# Side-chain swaps in a minibinder against a universal stress protein

The target is a universal stress protein family protein from Actinomycetes.

Target sequence: MTIVVGHLATAEGQEALNAAIAEGERTGGEVVVVVSRRDGAVPETEDAELDQLGARFVDAGVTHQIRVVNESVDVADDLVSAALEVDADLLVIGLRRRSPVGKLILGSNAQRILLEAPCPVLAVKPARP

Starting minibinder sequence: GYERLDIGFIFKNGKRIPVILYAVEPEDIVEDFVKSVMKAAEKRGLKMSNELNLKPSSKELEKKIKKAKKKIMKLLKQ

Backbone model:
């Protein structure tokens, strides 16, 4: 089983990453983490972040790949393309609330992923604050 | 903890793409989530279906979503 998720700095992105790790633990599946970078990033700084990201999977005992997309134009396209390339069984995304009791926000990336994904999408609600 | 709620699917390119809500207390947001996905699909000329019949992961969740399920089923039949 192969699970695709993005590594995003946003709160909903981190919730999605947490859920993907949990699914990897539950299923014994591999998690493919997509890191989208818009410009030439400083390698040493981003190496440390990738090392920390990888350590989370190792600590959880979850098999993983990290895929870096340099000069990324569209995060949703990066995730959908990765899901196609690895023949993913699941694509995990995070949802955001406008306020603690407010409506969910289905942002443009979430909309495109839900509608364009080649596989089932697991949409993760953030924990209550 | 987190619970899974199979909502339905979106018809895309001759395929059915399942939509799954994974949340703590999904009953609080399931109606808003479905409306948001339906609106996003309509904007793109796509349709969501309830062929998966809103399958809750537990009997406790089933009881909690009973009212919302009726509303959602009406929305999906339009």
């Amino acid at each position: 089983m192969t699970i695709v998720v993005g590594h995003l700095a946003t709160a909903e992105g981190q919730e999605a990453l947490n859920a993907a790790i949990a699914e990897g633990e539950r299923t014994g599946g591999e998690v493919v983490v997509v890191v989208s970078r818009r410009d030439g990033a400083v390698p040493e700084t981003e190496d440390a972040e990738l090392d920390q990201l990888g350590a989370r999977f190792v600590d959880a005992g979850v098999t993983h790949q990290i895929r870096v997309v340099n000069e990324s134009v569209d995060v949703a396209d990066d995730l959908v393309s990765a899901a196609l390339e690895v023949d993913a069984d699941l694509l995990v995304i995070g949802l955001r609330r406008r306020s603690p009791v407010g409506k969910l926000i289905l942002g443009s990336n979430a909309q495109r992923i839900l509608l364009e994904a080649p596989c089932p999408v697991l949409a993760v609600k953030p924990a209550r604050p | 903890g987190y619970e899974r709620l199979d909502i339905g699917f979106i018809f895309k390119n001759g395929k059915r793409i399942p939509v799954i809500l994974y949340a703590v207390e999904p009953e609080d947001i399931v109606e808003d989530f479905v409306k948001s996905v339906m609106k996003a699909a309509e904007k793109r000329g796509l349709k969501m279906s309830n062929e998966l019949n809103l399958k809750p992961s537990s009997k406790e969740l089933e009881k909690k979503i009973k009212k919302a399920k009726k509303k959602i089923m009406k929305l999906l039949k339009q």

All structures and binding effects here come from computer modelling, not from measurement.

## Mutant 1: V37→R

With V37→R, the binder ranks far lower than the parent sequence, which at this point is the starting design. V37 lies in the binder's first helix and only grazes the target's L106 and L114. The mutant cannot be placed on the target with confidence, so its contacts are unknown. A long, charged arginine probably fits poorly beside two leucines.

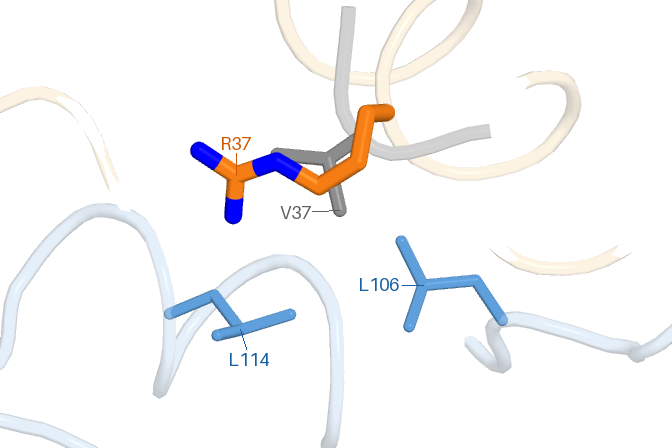
V37→R, overlaid on the parent's pose near target L106 and L114, with the old side chain gray, the new one orange and target residues blue. In every panel, a dashed line is a polar contact in that particular model; some don't hold up in repeat predictions, and the text doesn't count them.

## Mutant 2: L21→V

The swap L21→V ranks lower. L21, on the binder's second strand, lightly touches the target's L95 and A123, and the valine version has no reliable pose. Valine is still hydrophobic and generally suits strands, but it is shorter and may fail to fill the space that leucine occupies.

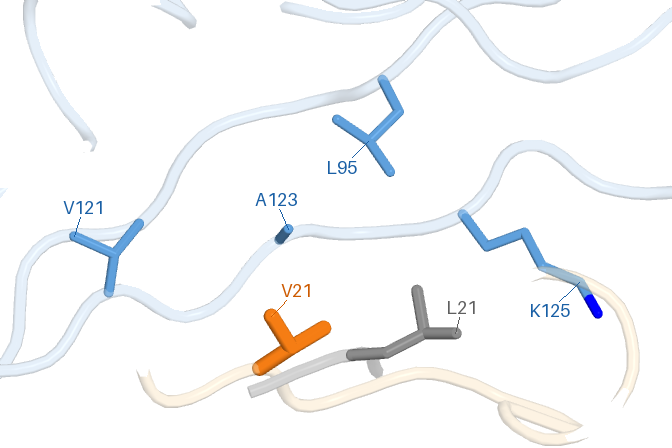
L21→V with target L95, V121, A123 and K125.

## Mutant 3: R4→Y

R4→Y drops the design far down the ranking. From the binder's first strand, R4 forms a salt bridge with the target's E23, although it also sits near the like charge of target R26. Tyrosine can make no salt bridge, and the model finds no convincing complex. The attraction to E23 seems to be worth more than relief from the nearby repulsion.

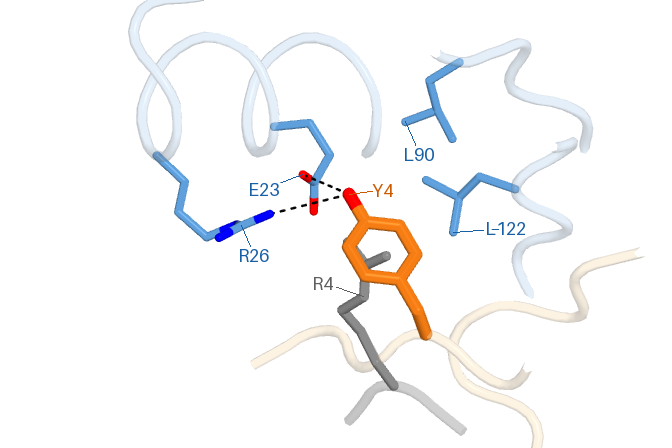
R4→Y with target E23, R26, L90 and L122.

## Mutant 4: L46→Q

The L46→Q mutant ranks far lower. L46 belongs to a binder loop and rests against L115, on a target helix. Glutamine is of similar size but ends in a polar amide, which is likely a poor cover for a leucine. The mutant's position on the target is uncertain.

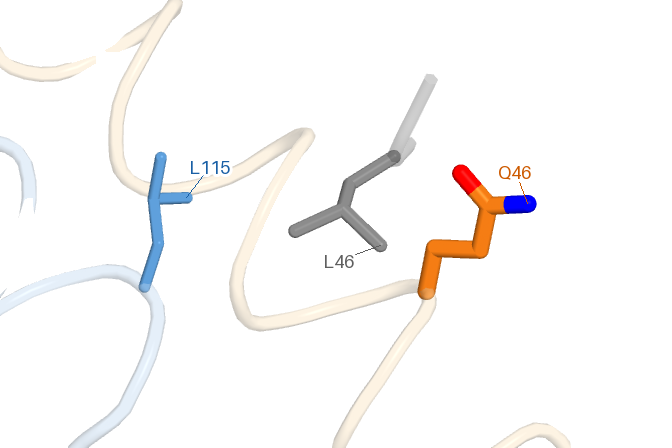
L46→Q, overlaid on the parent's pose beside target L115.

## Mutant 5: A23→V

A23→V also ranks much lower than the parent sequence. The binder's A23 ends the second strand and lies against the target's K125. Valine adds two methyl groups close to the backbone, where there may be no room for them. Without a dependable model of this mutant, crowding remains an inference.

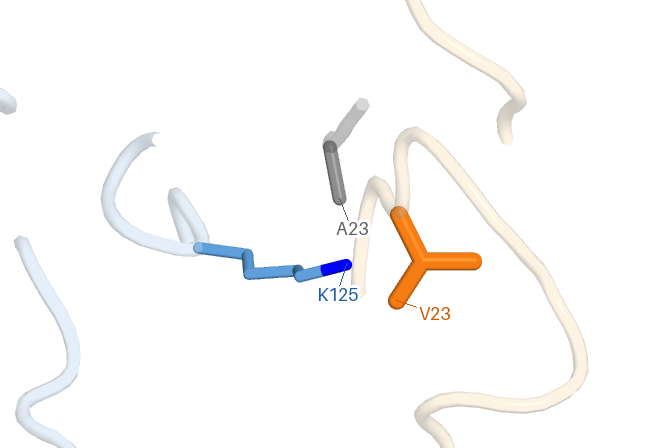
A23→V, overlaid on the parent's pose beside target K125.

## Mutant 6: K12→Y

Swapping K12→Y gives a lower rank. This binder loop lysine hydrogen-bonds to the backbone of the target's L115 and E116 and leans on E116. A flexible, positive side chain suits backbone carbonyls and an acidic neighbour. A stiff, neutral ring probably cannot reach the same partners, and no trustworthy pose emerges.

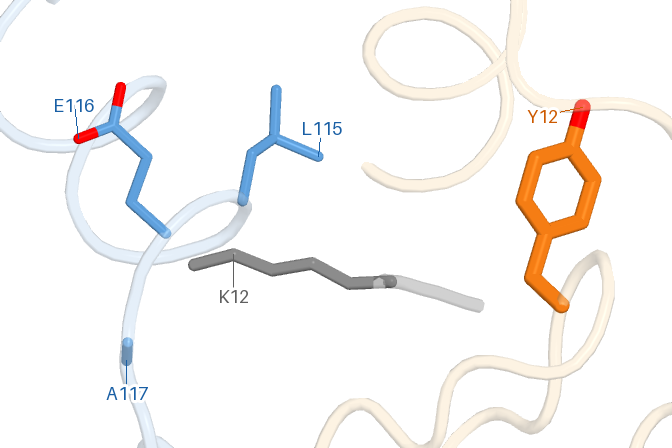
K12→Y, overlaid on the parent's pose near target L115, E116 and A117.

## Mutant 7: Y22→F

Y22→F ranks lower. The backbone of binder Y22 hydrogen-bonds to the target's A123 and K125, helping to pair the binder's second strand with a target strand, while its side chain covers target A19 and L122. Phenylalanine lacks only the hydroxyl, yet the docking becomes uncertain. No hydrogen bond from that hydroxyl to the target is seen, so the contacts do not explain the loss.

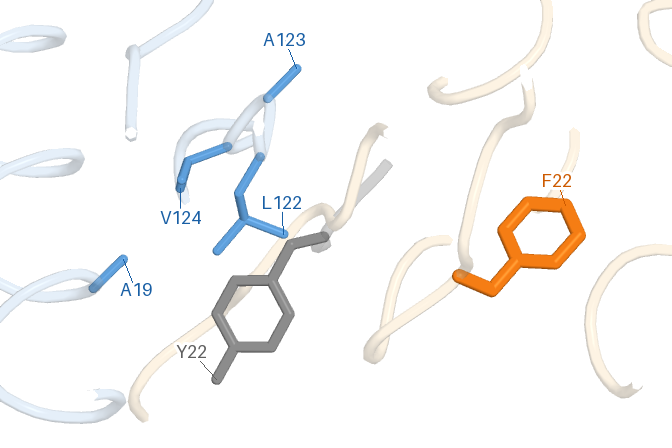
Y22→F, overlaid on the parent's pose near target A19, L122, A123 and V124.

## Mutant 8: E25→A

The rank falls steeply with E25→A. In the loop after the binder's second strand, E25 makes a backbone hydrogen bond to the target's K125 and a salt bridge with its R128. Alanine could keep the backbone bond but not the charge pair, which is the likelier loss. The model cannot settle on a placement for this mutant.

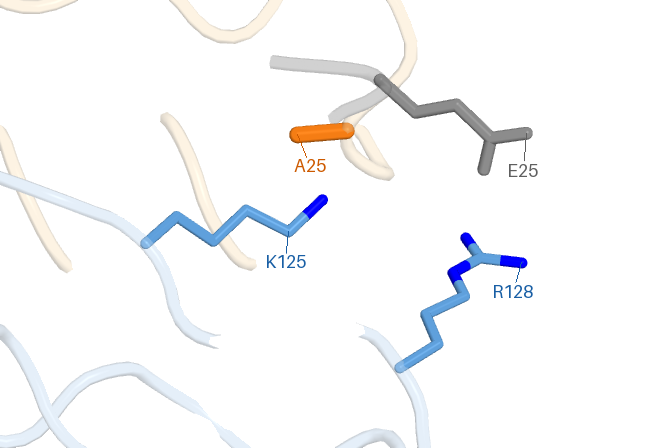
E25→A, overlaid on the parent's pose near target K125 and R128.

## Mutant 9: I29→V

I29→V ranks far higher and becomes the parent sequence. In the binder's first helix, I29 contacts the target's L104 and K125. Valine, one carbon smaller, keeps only the contact with L104.

Other contacts shift too. The binder's K15 gains a hydrogen bond to the backbone of target L115, binder I17 now lies against L115, and binder L21 closes onto target A123. Meanwhile, the binder's I10 leaves L115, and its K12 loses both contacts with target E116. The smaller side chain may let the binder seat its second strand more snugly.

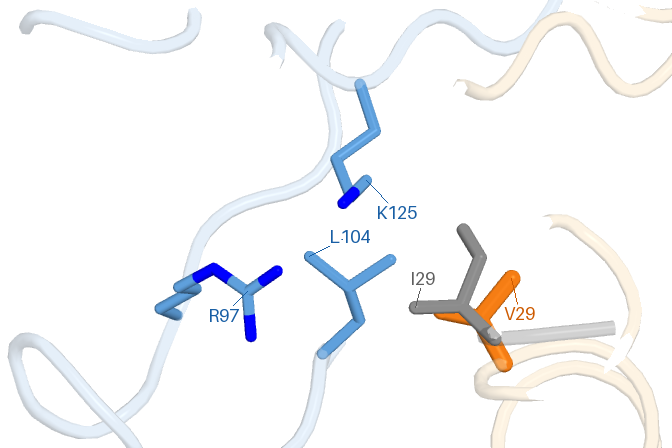
I29→V with target R97, L104 and K125.

## Mutant 10: Y22→Q

On the new parent sequence, Y22→Q ranks far lower. Binder Y22 here lies over the target's L122 and V124 and retains its backbone bonds to A123 and K125. Glutamine gives up the broad ring that covers those hydrophobic residues, and no credible pose results. Since phenylalanine also fell short on the earlier parent, the position appears to prefer the whole tyrosine, ring and hydroxyl together.

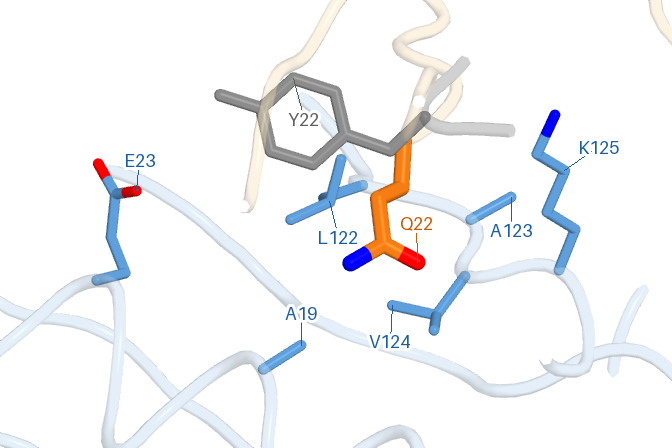
Y22→Q with target A19, E23, L122, A123, V124 and K125.

## Mutant 11: V37→R

Made in the I29→V background, V37→R again ranks far lower. The binder's V37 now sits firmly against the target's L114, and arginine once more leaves the complex unresolved. The same result on two parent sequences strengthens the inference that this spot wants a compact, nonpolar side chain.

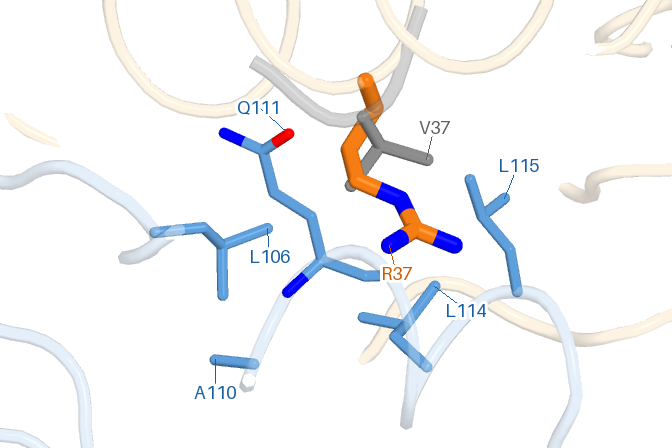
V37→R, overlaid on the parent's pose near target L106, A110, Q111, L114 and L115.

## Mutant 12: I17→Y

A much lower rank follows I17→Y. From the binder's second strand, I17 nestles against the target's L114 and L115. Tyrosine is longer, flatter and polar at its tip, so it may not fit where the branched isoleucine does. The prediction is too uncertain to show where the ring goes.

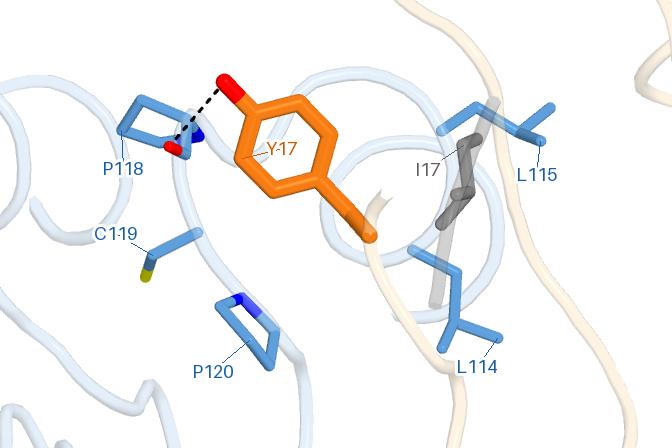
I17→Y with target L114, L115, P118, C119 and P120.

## Mutant 13: L21→W

L21→W ranks far below the parent sequence. Binder L21 is in contact with the target's A123, and the much larger tryptophan yields no reliable complex. Its bulk could hold the paired strands apart. With the smaller valine also ranking lower earlier, the position seems to select for leucine's size and shape more than for hydrophobicity alone.

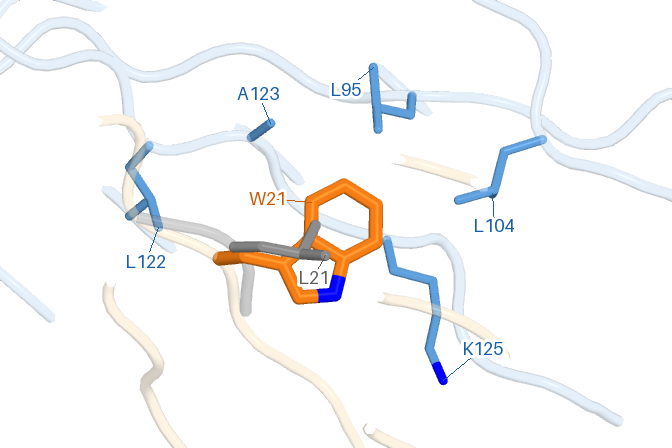
L21→W with target L95, L104, L122, A123 and K125.

## Mutant 14: I20→V

I20→V sends the design far lower. The binder's I20 is central to the strand pairing, with backbone hydrogen bonds to the target's V121 and A123 and a side chain resting on L122. Valine could make the same backbone bonds, so the missing carbon may matter for packing, though the mutant has no dependable pose to confirm this. The same chemical swap helped at binder position 29, which shows how much its effect depends on the surroundings.

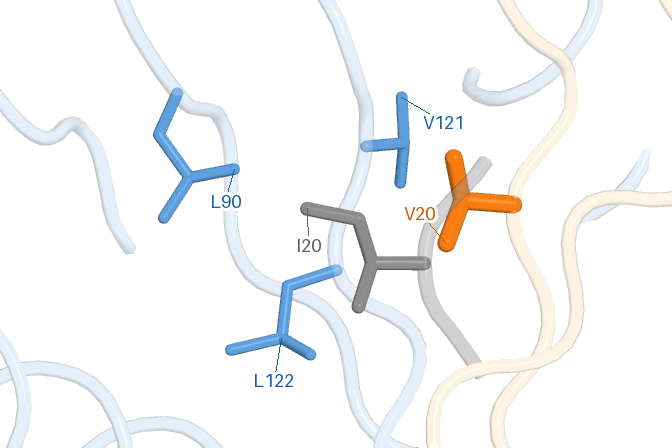
I20→V with target L90, V121 and L122.

## Mutant 15: V29→F

The V29→F mutant ranks far lower. Phenylalanine keeps valine's contact with the target's L104 and also reaches K125. Binder I10 returns to target L115, and binder E25 forms a backbone hydrogen bond to K125.

Against these gains, the binder's K15 and I17 both lose hold of L115, and its P18 loses a backbone hydrogen bond with target V121. This partly reverses the rearrangement seen with I29→V, suggesting that bulk at position 29 disturbs the seating of the second strand.

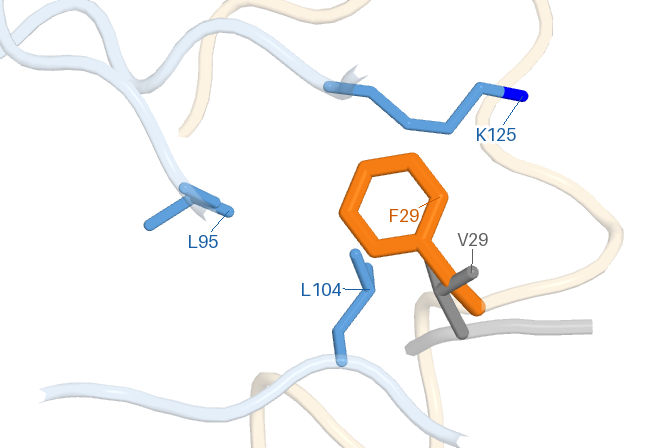
V29→F with target L95, L104 and K125.

## Mutant 16: V29→T

V29→T ranks about level with the parent sequence, and valine is kept. Threonine has nearly the same shape, with a hydroxyl in place of one methyl, and it touches the target's L104 just as valine does. Across the four residues seen at this position, size appears to matter more than strict hydrophobicity: valine and threonine both do better than the larger isoleucine and phenylalanine.

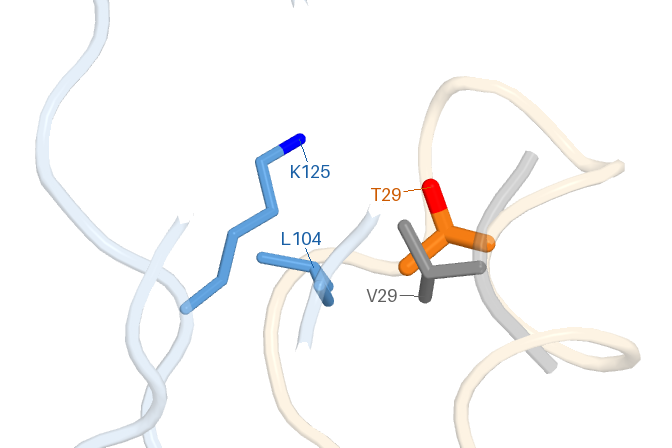
V29→T with target L104 and K125.

## Mutant 17: A41→Q

With A41→Q, the rank is far lower. A41, in the binder's first helix, just brushes the target's L115, and the glutamine version cannot be docked with confidence. A longer, polar side chain may crowd this hydrophobic area. A residue that makes little contact is not necessarily free to change.

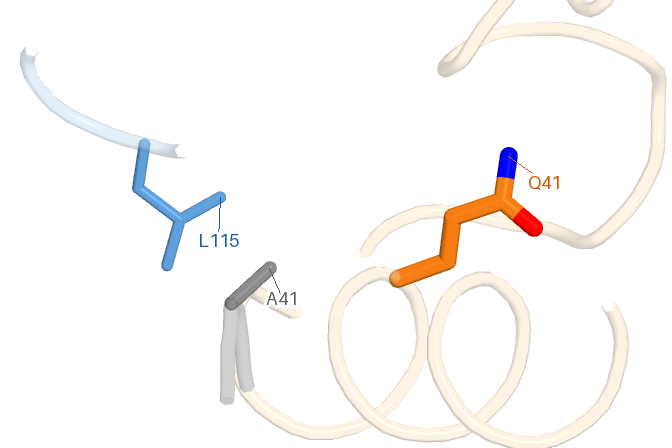
A41→Q, overlaid on the parent's pose beside target L115.

## Mutant 18: V24→E

V24→E ranks far higher and is carried forward. In the parent sequence, this binder loop valine has no consistent contact with the target. Glutamate makes only glancing contact with the target's A127 and R128. Elsewhere, binder Y2 gains a hydrogen bond to the backbone of A127, and binder L21 loses its contact with target A123.

A negative charge near R128 is plausibly favorable, as is replacing a nonpolar loop residue with a soluble one. No salt bridge is seen, however, and the contacts only partly account for so large a gain.

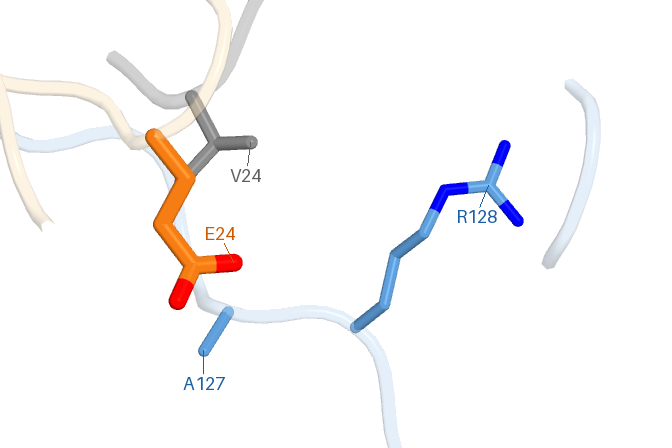
V24→E with target A127 and R128.

## The resulting design

The best design overall is V24→E/I29→V. It ranks far higher than the starting design, and its interface is predicted with confidence.

Final sequence: GYERLDIGFIFKNGKRIPVILYAEEPEDVVEDFVKSVMKAAEKRGLKMSNELNLKPSSKELEKKIKKAKKKIMKLLKQ

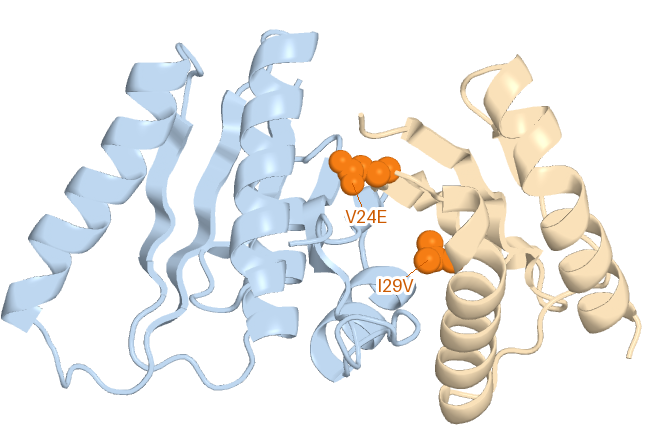
The whole final complex, with the target pale blue, the binder pale orange and the side chains that differ from the start as orange spheres.

## What this target wants from a binder

The predictions favor a binder that pairs a strand with the target's own. In the final design, binder P18, I20 and Y22 make backbone hydrogen bonds to the target's V121, A123 and K125. The side chains along this strand appear closely specified: isoleucine at 17 against target L114 and L115, isoleucine at 20 on L122, leucine at 21, tyrosine at 22 over A19, L122 and V124, and a small alanine at 23 beside K125.

The binder's first helix covers the neighbouring hydrophobic surface. Its F33, untested here, contacts target L95, L114 and A123. Position 37 favors valine over arginine against L114, and position 41 favors alanine over glutamine. Position 29 does best with valine or threonine next to target L104. V29 touches target K125 in the final design, so small size probably matters more than avoiding that lysine.

Around the edge, the predictions favor keeping binder R4 opposite target E23 and having glutamate at 24 near target R128. Binder K12, E25 and L46 each outranked a replacement in the starting design, although none is among the final design's main contacts.

The swaps to avoid are long polar or charged side chains facing the target's leucines, large rings at binder positions 17, 21 and 29, shorter side chains at 20 and 21, and the removal of charges that pair with the target.